Sequence changes in a minibinder for an FBP domain-containing protein

The target is an FBP domain-containing protein from Actinomycetes.

Target sequence: MQPLSDADIRSSFINASKGDVKRMTLPPDLAATKWDDLDFLGWTDPKVPNRSYIVAPEAESLVGIMLRSTVGGRRTQMCGICLTTHTGGGVSLFSARKAGVAGRDGNTVGMYMCTDLMCSLYARGKKIPTLGNRYREELQVDDKVGRLVENLAAFIANIRG

Starting binder: DDELFEAVFRLALKYGSGKAANQANQVLDKVLDEGLSFEEALEKVDMSEKMKKDFKKAYKEVQ

Structure prediction before any mutation:
């Protein structure tokens, strides 16, 4: 993906209040991010450990999603975005408020995702899960990335809902 | 447990969708953390009848 500025990130959110966006702490090393390896930017707030964020390309714009997480189980779980399998808390259950009126009414969308939000690196084989090759697929990297993008788009669509 | 995980997650990979992965995780949560039978778990997770049949088939093959 293309490099993102602070302003681009903060203006992209569809399920966060102005106060939430103002209080959001960006990734501490945004300038050193390897953007060519990413299909989305994902991070956990350094000051709020159960709050995470995703910013993804959407057509000619950006979409930002604020997430809450719960502690993942120690057993084997699968990420709903990249389909990487992890143990030891490597997958967490994230929830996002829906955009608009549904979100103000308290409606949320849940998704099991890589706790580190490094789905793009797992899909490219640039990060290896603890289980290694147990659930290895014979898909090409481009096919794994395509599936990742489709699953993320479906999750965002449910949030817009 | 390893055979159960493999059966359920390989089915999710075959579907290739985040929905199938979430359903797989939810079924395993109910079986392993809540002590439900596999069939009880399938009835409590939101999924189609086709998906339930596919999960039952995958489970049966590792029994």
């Amino acid at each position: 993906m293309q490099p993102l500025s602070d302003a681009d990130i903060r203006s992209s959110f569809i399920n966060a209040s102005k106060g939430d966006v103002k209080r959001m702490t960006l990734p501490p090393d945004l300038a050193a991010t390897k953007w060519d390896d990413l299909d989305f930017l994902g991070w956990t707030d350094p000051k709020v450990p159960n709050r995470s964020y995703i910013v993804a390309p959407e057509a000619e714009s950006l979409v930002g999603i604020m997430l809450r997480s719960t502690v993942g189980g120690r057993r084997t779980q699968m990420c709903g975005i990249c389909l990487t399998t992890h143990t030891g808390g490597g997958v967490s259950l994230f929830s996002a408020r829906k955009a608009g009126v549904a979100g103000r009414d308290g409606n949320t969308v849940g998704m099991y995702m890589c706790t580190d939000l490094m789905c793009s690196l797992y899909a490219r084989g640039k990060k290896i899960p603890t289980l290694g090759n147990r659930y290895r697929e014979e898909l090409q990297v481009d096919d794994k990335v395509g599936r990742l993008v489709e699953n993320l788009a479906a999750f965002i669509a449910n949030i817009r809902g | 447990d390893d055979e159960l995980f493999e059966a359920v997650f390989r089915l999710a990979l075959k579907y290739g969708s985040g929905k199938a992965a979430n359903q797989a995780n939810q079924v395993l949560d109910k079986v392993l953390d809540e002590g439900l039978s596999f069939e009880e778990a399938l009835e409590k997770v939101d999924m189609s009848e086709k998906m339930k049949k596919d999960f039952k088939k995958a489970y049966k093959e590792v029994q």

Every structure and binding outcome described here is a computed prediction, not a measurement.

In trial 1, the F9I/L13A variant looked like a much worse binder in the model than the running best, the starting design. Both positions lie in the binder's first helix. F9 had rested against the target's T76, Q77, M78, T85 and Y135, whereas isoleucine reached only M78. L13 had met the target's M78, L83, Y135 and E137, whereas alanine just grazed M78. Lost hydrophobic packing was the likely cost, though its division between the two changes was unknown.

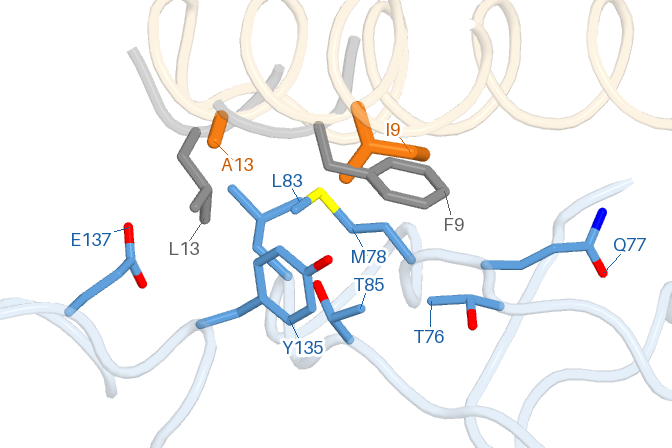
F9I/L13A near the target's T76, M78, L83, T85 and Y135, with old side chains in gray, new ones in orange and target residues in blue. The close-ups each come from a single predicted structure, whose polar contacts are dashed; the text follows the consensus of the predictions, so the two can differ.

Trial 2 introduced D2Q/L28V, and the predicted outcome for binding was essentially no change. Near the start of the first helix, neutral glutamine gave up D2's salt bridge to the target's R134. In the second helix, valine skimmed the target's R75 much as L28 had. The salt bridge seemed dispensable, at least in this pairing, and the starting design stayed the running best.

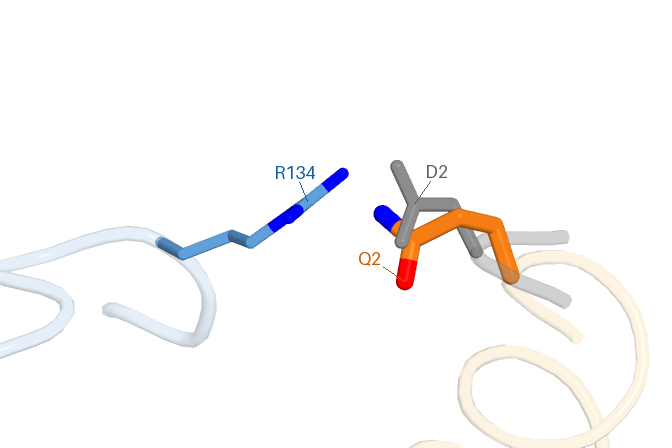
D2Q beside the target's R134.

In trial 3, F9Q, when placed in the running best, shifted predicted binding sharply downward. Glutamine kept contact with the target's M78 and Y135 and made a hydrogen bond to T85, but let go of T76 and Q77. The binder's F5 picked up nearby contacts, while its D2 lost the salt bridge. Since F9Q came alone, it suggested that a polar side chain, even one with a hydrogen bond, was a poor substitute for the broad aromatic ring.

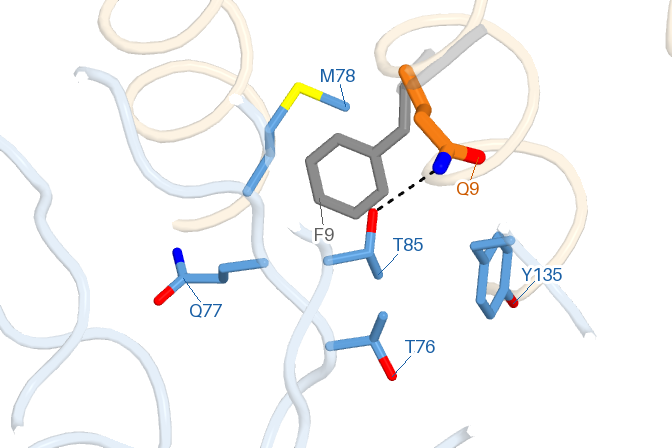
F9Q among the target's T76, Q77, M78, T85 and Y135.

The computed verdict on S17A/D33H, in trial 4, was greatly reduced binding. In the loop between the binder's helices, alanine brushed the target's L83 and N151 just as serine had. In the second helix, histidine lost D33's salt bridge to the target's R75. That charge pair was the visible casualty, but removing the serine hydroxyl might also have unsettled the loop.

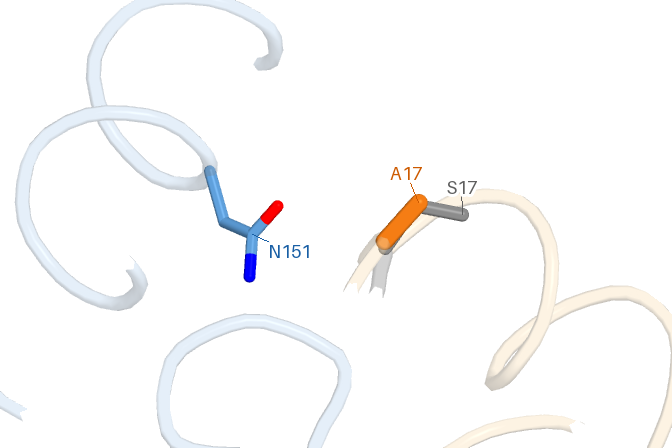
S17A near the target's N151.

In trial 5, the L13Y/G16Q variant's predicted affinity was far lower than that of the running best. Tyrosine kept all of leucine's target partners and added a hydrogen bond to the backbone of L83. In the loop, G16 had only lightly touched the target's L83, R147 and N151, while glutamine leaned on R147 and hydrogen bonded to it. These added contacts did not explain the decline. Either larger residue may have been hard to accommodate.

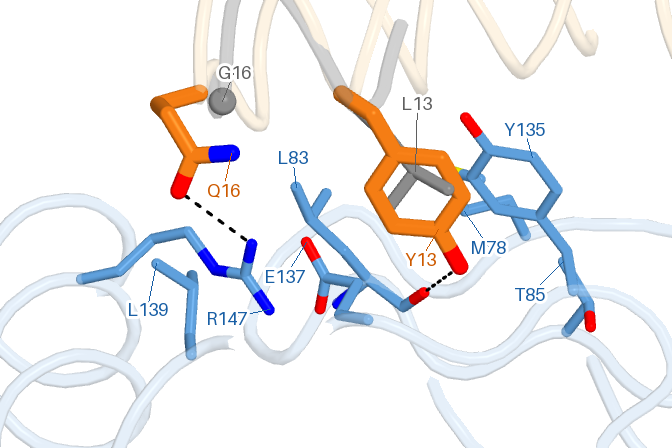
L13Y/G16Q with the target's M78, L83, Y135, E137 and R147.

Trial 6, G16F, was worth a look because it severely impaired modelled binding on its own. The new ring lay against the target's L139 and R147, but contacts elsewhere slipped: the binder's F9 lost T85, its N22 stopped packing against Y112, and its D2 lost the salt bridge to R134. Glycine takes little room and allows backbone angles that other residues resist, so replacing it plausibly altered the loop and the seating of both helices.

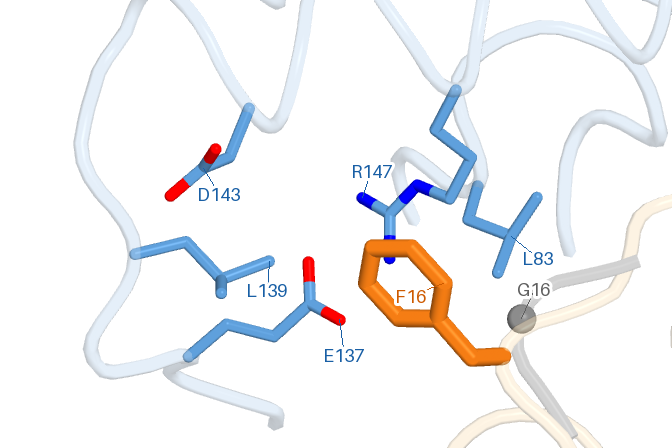
G16F near the target's L83, L139 and R147.

In trial 7, the E6W variant looked like a worse binder than the running best, by prediction. E6, in the first helix, had made only glancing contact with the target's Y135. Tryptophan settled against that tyrosine, and the binder's F9 lost its own contact with it. The new ring appeared to compete with a residue already well placed.

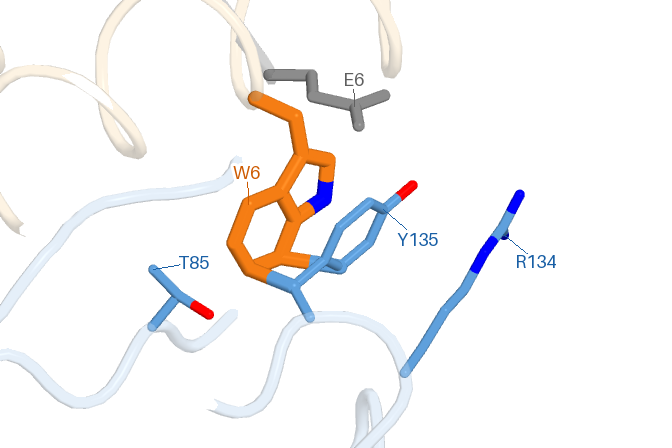
E6W beside the target's T85, R134 and Y135.

Trial 8 changed the binder's loop with S17T, and the predicted outcome was an improvement. Threonine touched the target's L83 and N151 as lightly as serine had, so the contacts offered no explanation. It keeps the hydroxyl and adds a methyl branch, which might have steadied the turn into the second helix. S17T was carried forward in the new running best.

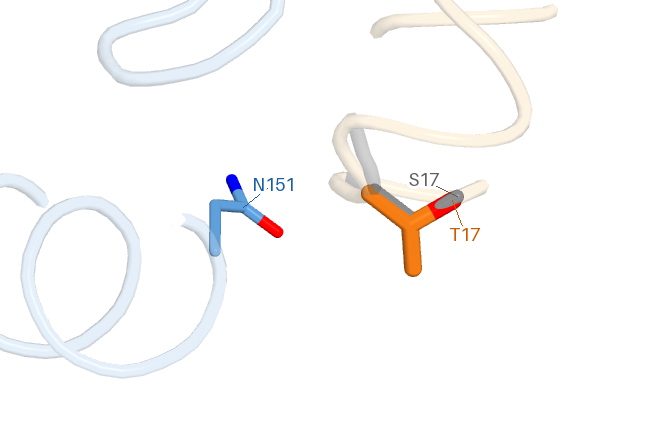
S17T near the target's N151.

In trial 9, A21V, placed in the new running best, shifted modelled binding unfavorably. Alanine, early in the second helix, had sat against the target's M78, and valine extended that contact to G80 and L83. A likely reading was that the space suited a methyl group and a branched side chain crowded it. Valine is also less comfortable in a helix than alanine.

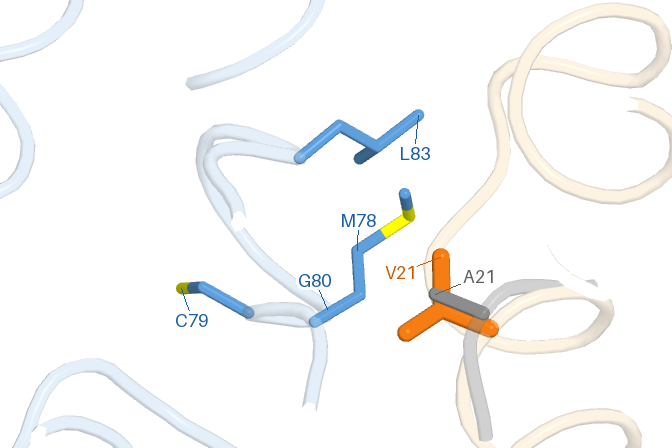
A21V against the target's M78, G80 and L83.

For trial 10, the predicted verdict on L13S/N22A was reduced binding. Serine kept the target's E137 and gained a backbone hydrogen bond to R147, but abandoned leucine's contacts with M78, L83 and Y135. In the second helix, N22 had hydrogen bonded to the backbone of the target's G110 and Y112 and rested against M111 and Y112. Alanine retained only the packing with Y112. Either the lost hydrophobic cover or the lost amide could have been responsible.

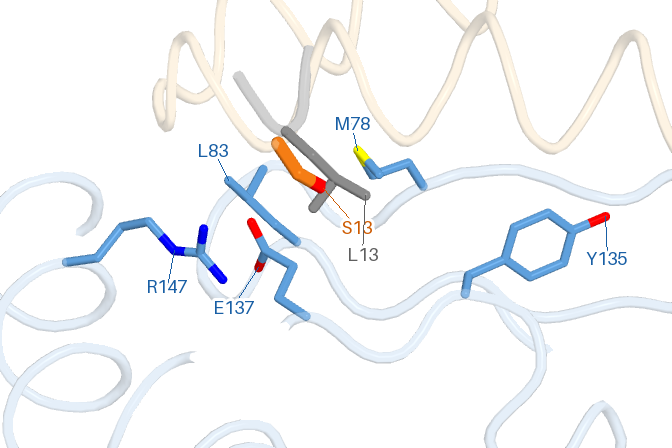
L13S with the target's M78, L83, Y135, E137 and R147.

In trial 11, the F5Y/D29N variant's computed affinity was higher than that of the running best. In the first helix, F5 had been touching the target's R75, and tyrosine reached T76 as well. In the second, asparagine kept D29's hydrogen bond to the target's Y112 but gave up its salt bridge to R75, while the binder's L32 came to rest against that arginine. Closer packing around R75 may have outweighed the lost charge pair, although neither change was tested alone. Both joined S17T in the running best.

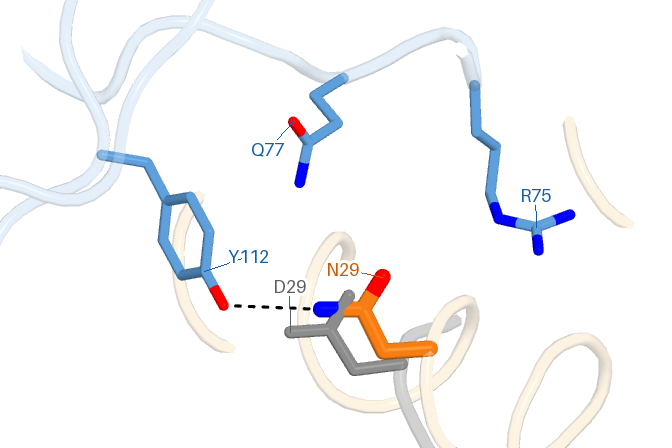
D29N near the target's R75, Q77 and Y112.

Trial 12, E3K, was worth a look because it reversed a charge and hardly moved predicted binding. Neither glutamate nor lysine at this spot in the first helix made lasting contact with the target, which probably explained the indifference. The running best kept E3.

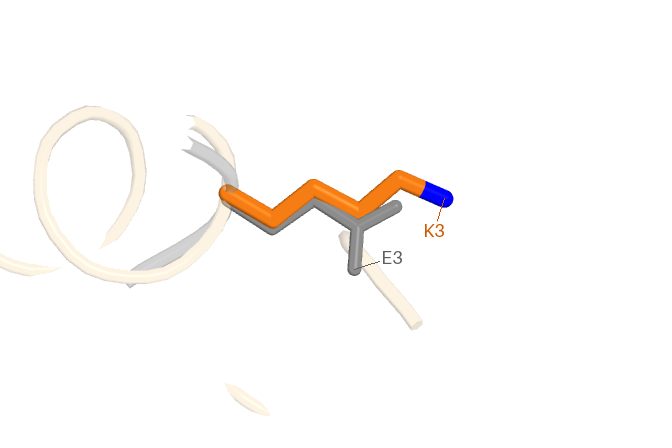
E3K, with no target residue close enough to be drawn.

In trial 13, the F9T/N22Y variant looked like a far worse binder than the running best in the model. Of phenylalanine's target partners, the small threonine kept only M78. Tyrosine at binder position 22 lay against the target's Y112 but lost M111 and the hydrogen bond to the Y112 backbone. The binder's Q26 gained a hydrogen bond to Y112, evidently too little to make up for the paired changes.

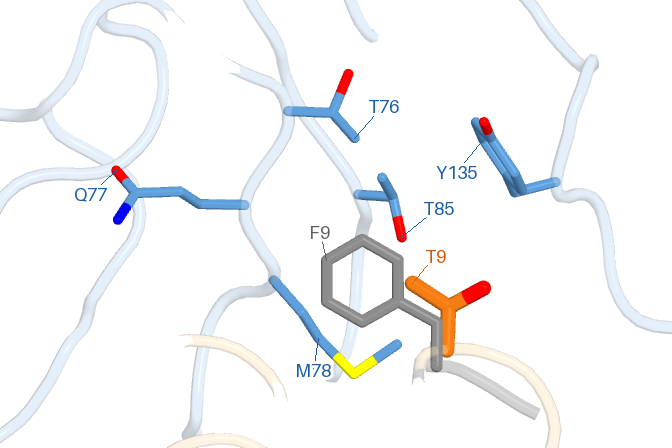
F9T among the target's T76, Q77, M78, T85 and Y135.

Trial 14 made the change G16V/L32Y, and the predicted outcome was a steep decline. In the running best, the backbone of G16 hydrogen bonded to the target's N151. Valine lost that bond and pressed against R147 instead. Tyrosine at binder position 32 met the target's R75, as leucine had. The loop was the likelier culprit, given the result for G16F alone, but L32Y could not be cleared.

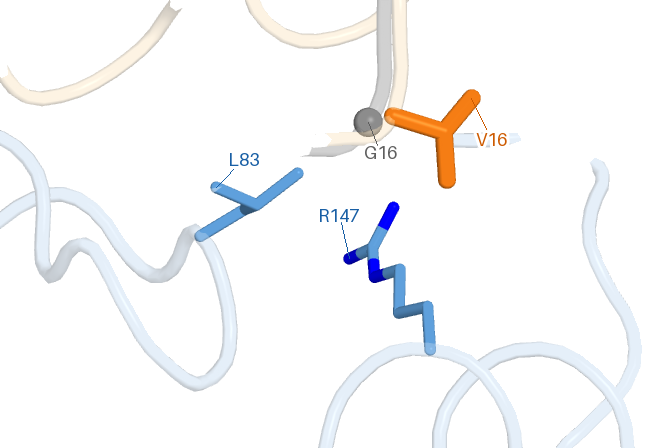
G16V near the target's L83 and R147.

In trial 15, F9S/L32P, when placed in the running best, shifted computed binding unfavorably. Serine scarcely reached the target's M78 and lost the ring's other partners. The binder's Y5 gained contact with the target's Q77 and T85, including a hydrogen bond to T85, while its G16 lost the bond to N151. Proline still touched the target's R75, though it tends to disrupt a helix. Y5 may have partly filled in for the missing ring, which could explain why this decline was milder than the earlier ones involving F9.

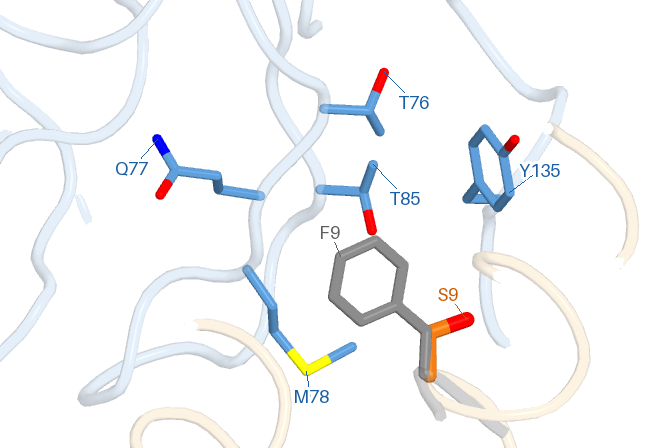
F9S among the target's T76, Q77, M78, T85 and Y135.

The modelled verdict on D2N/F9L, in trial 16, was greatly reduced binding. Asparagine lost the salt bridge to the target's R134 and found no stable partner. Leucine held on to the target's M78 and Y135 but missed T76, Q77 and T85. Because losing that salt bridge had been tolerated in trial 2, F9L was the likelier cause, suggesting that the site needed the ring's shape and reach as well as its hydrophobicity.

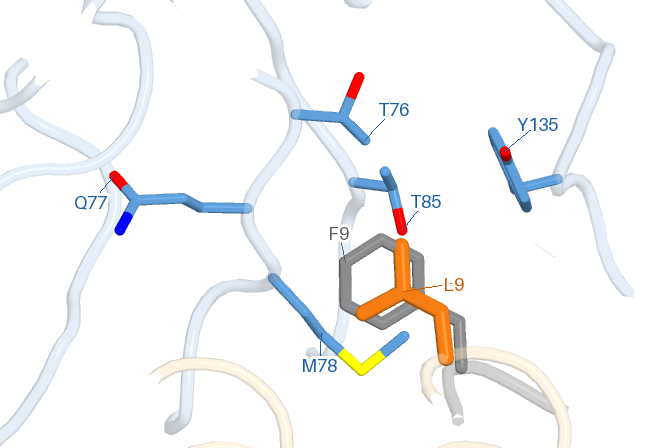
F9L among the target's T76, Q77, M78, T85 and Y135.

The best design overall carried F5Y, S17T and D29N. It was predicted to bind better than the starting design, with a confidently modelled interface.

Final binder: DDELYEAVFRLALKYGTGKAANQANQVLNKVLDEGLSFEEALEKVDMSEKMKKDFKKAYKEVQ

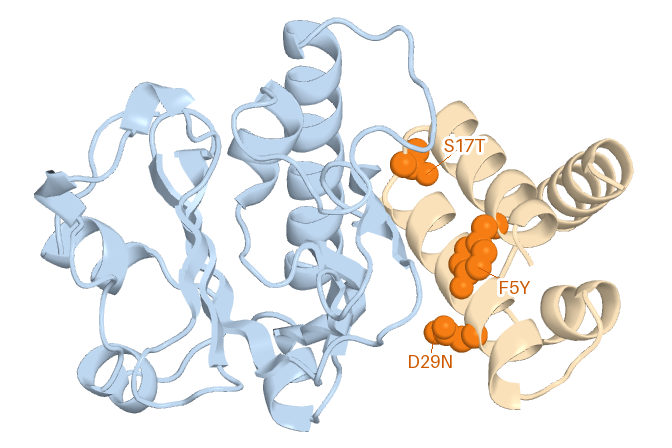
The final complex, with the target in pale blue, the binder in pale orange and the side chains that differ from the start as orange spheres.

For this target, the predictions favored a closely fitted hydrophobic center around its M78. On the binder, that meant phenylalanine at position 9, spanning the target's T76 to M78, T85 and Y135, with leucine at 13 against M78 and L83 and a small alanine at 21. Every variant that replaced F9 or L13 fared worse, though L13 was never changed alone. In the binder's loop, they favored glycine at 16 and threonine at 17, with the backbones of G16 and G18 hydrogen bonding to the target's N151.

Along the second helix, the favored design used amides: N22 and the untested N25 bonded to the target backbone at Y112 and M78, and N29 bonded to Y112. Around the target's R75, it combined packing from Y5 and L32 with a salt bridge from D33, though these roles were seen only through paired changes. Charge at binder positions 2 and 3 appeared to matter little. The predictions argued against smaller or polar replacements for F9, against a side chain at 16, and against added bulk at 6 or 21, where new contacts came with weaker modelled binding.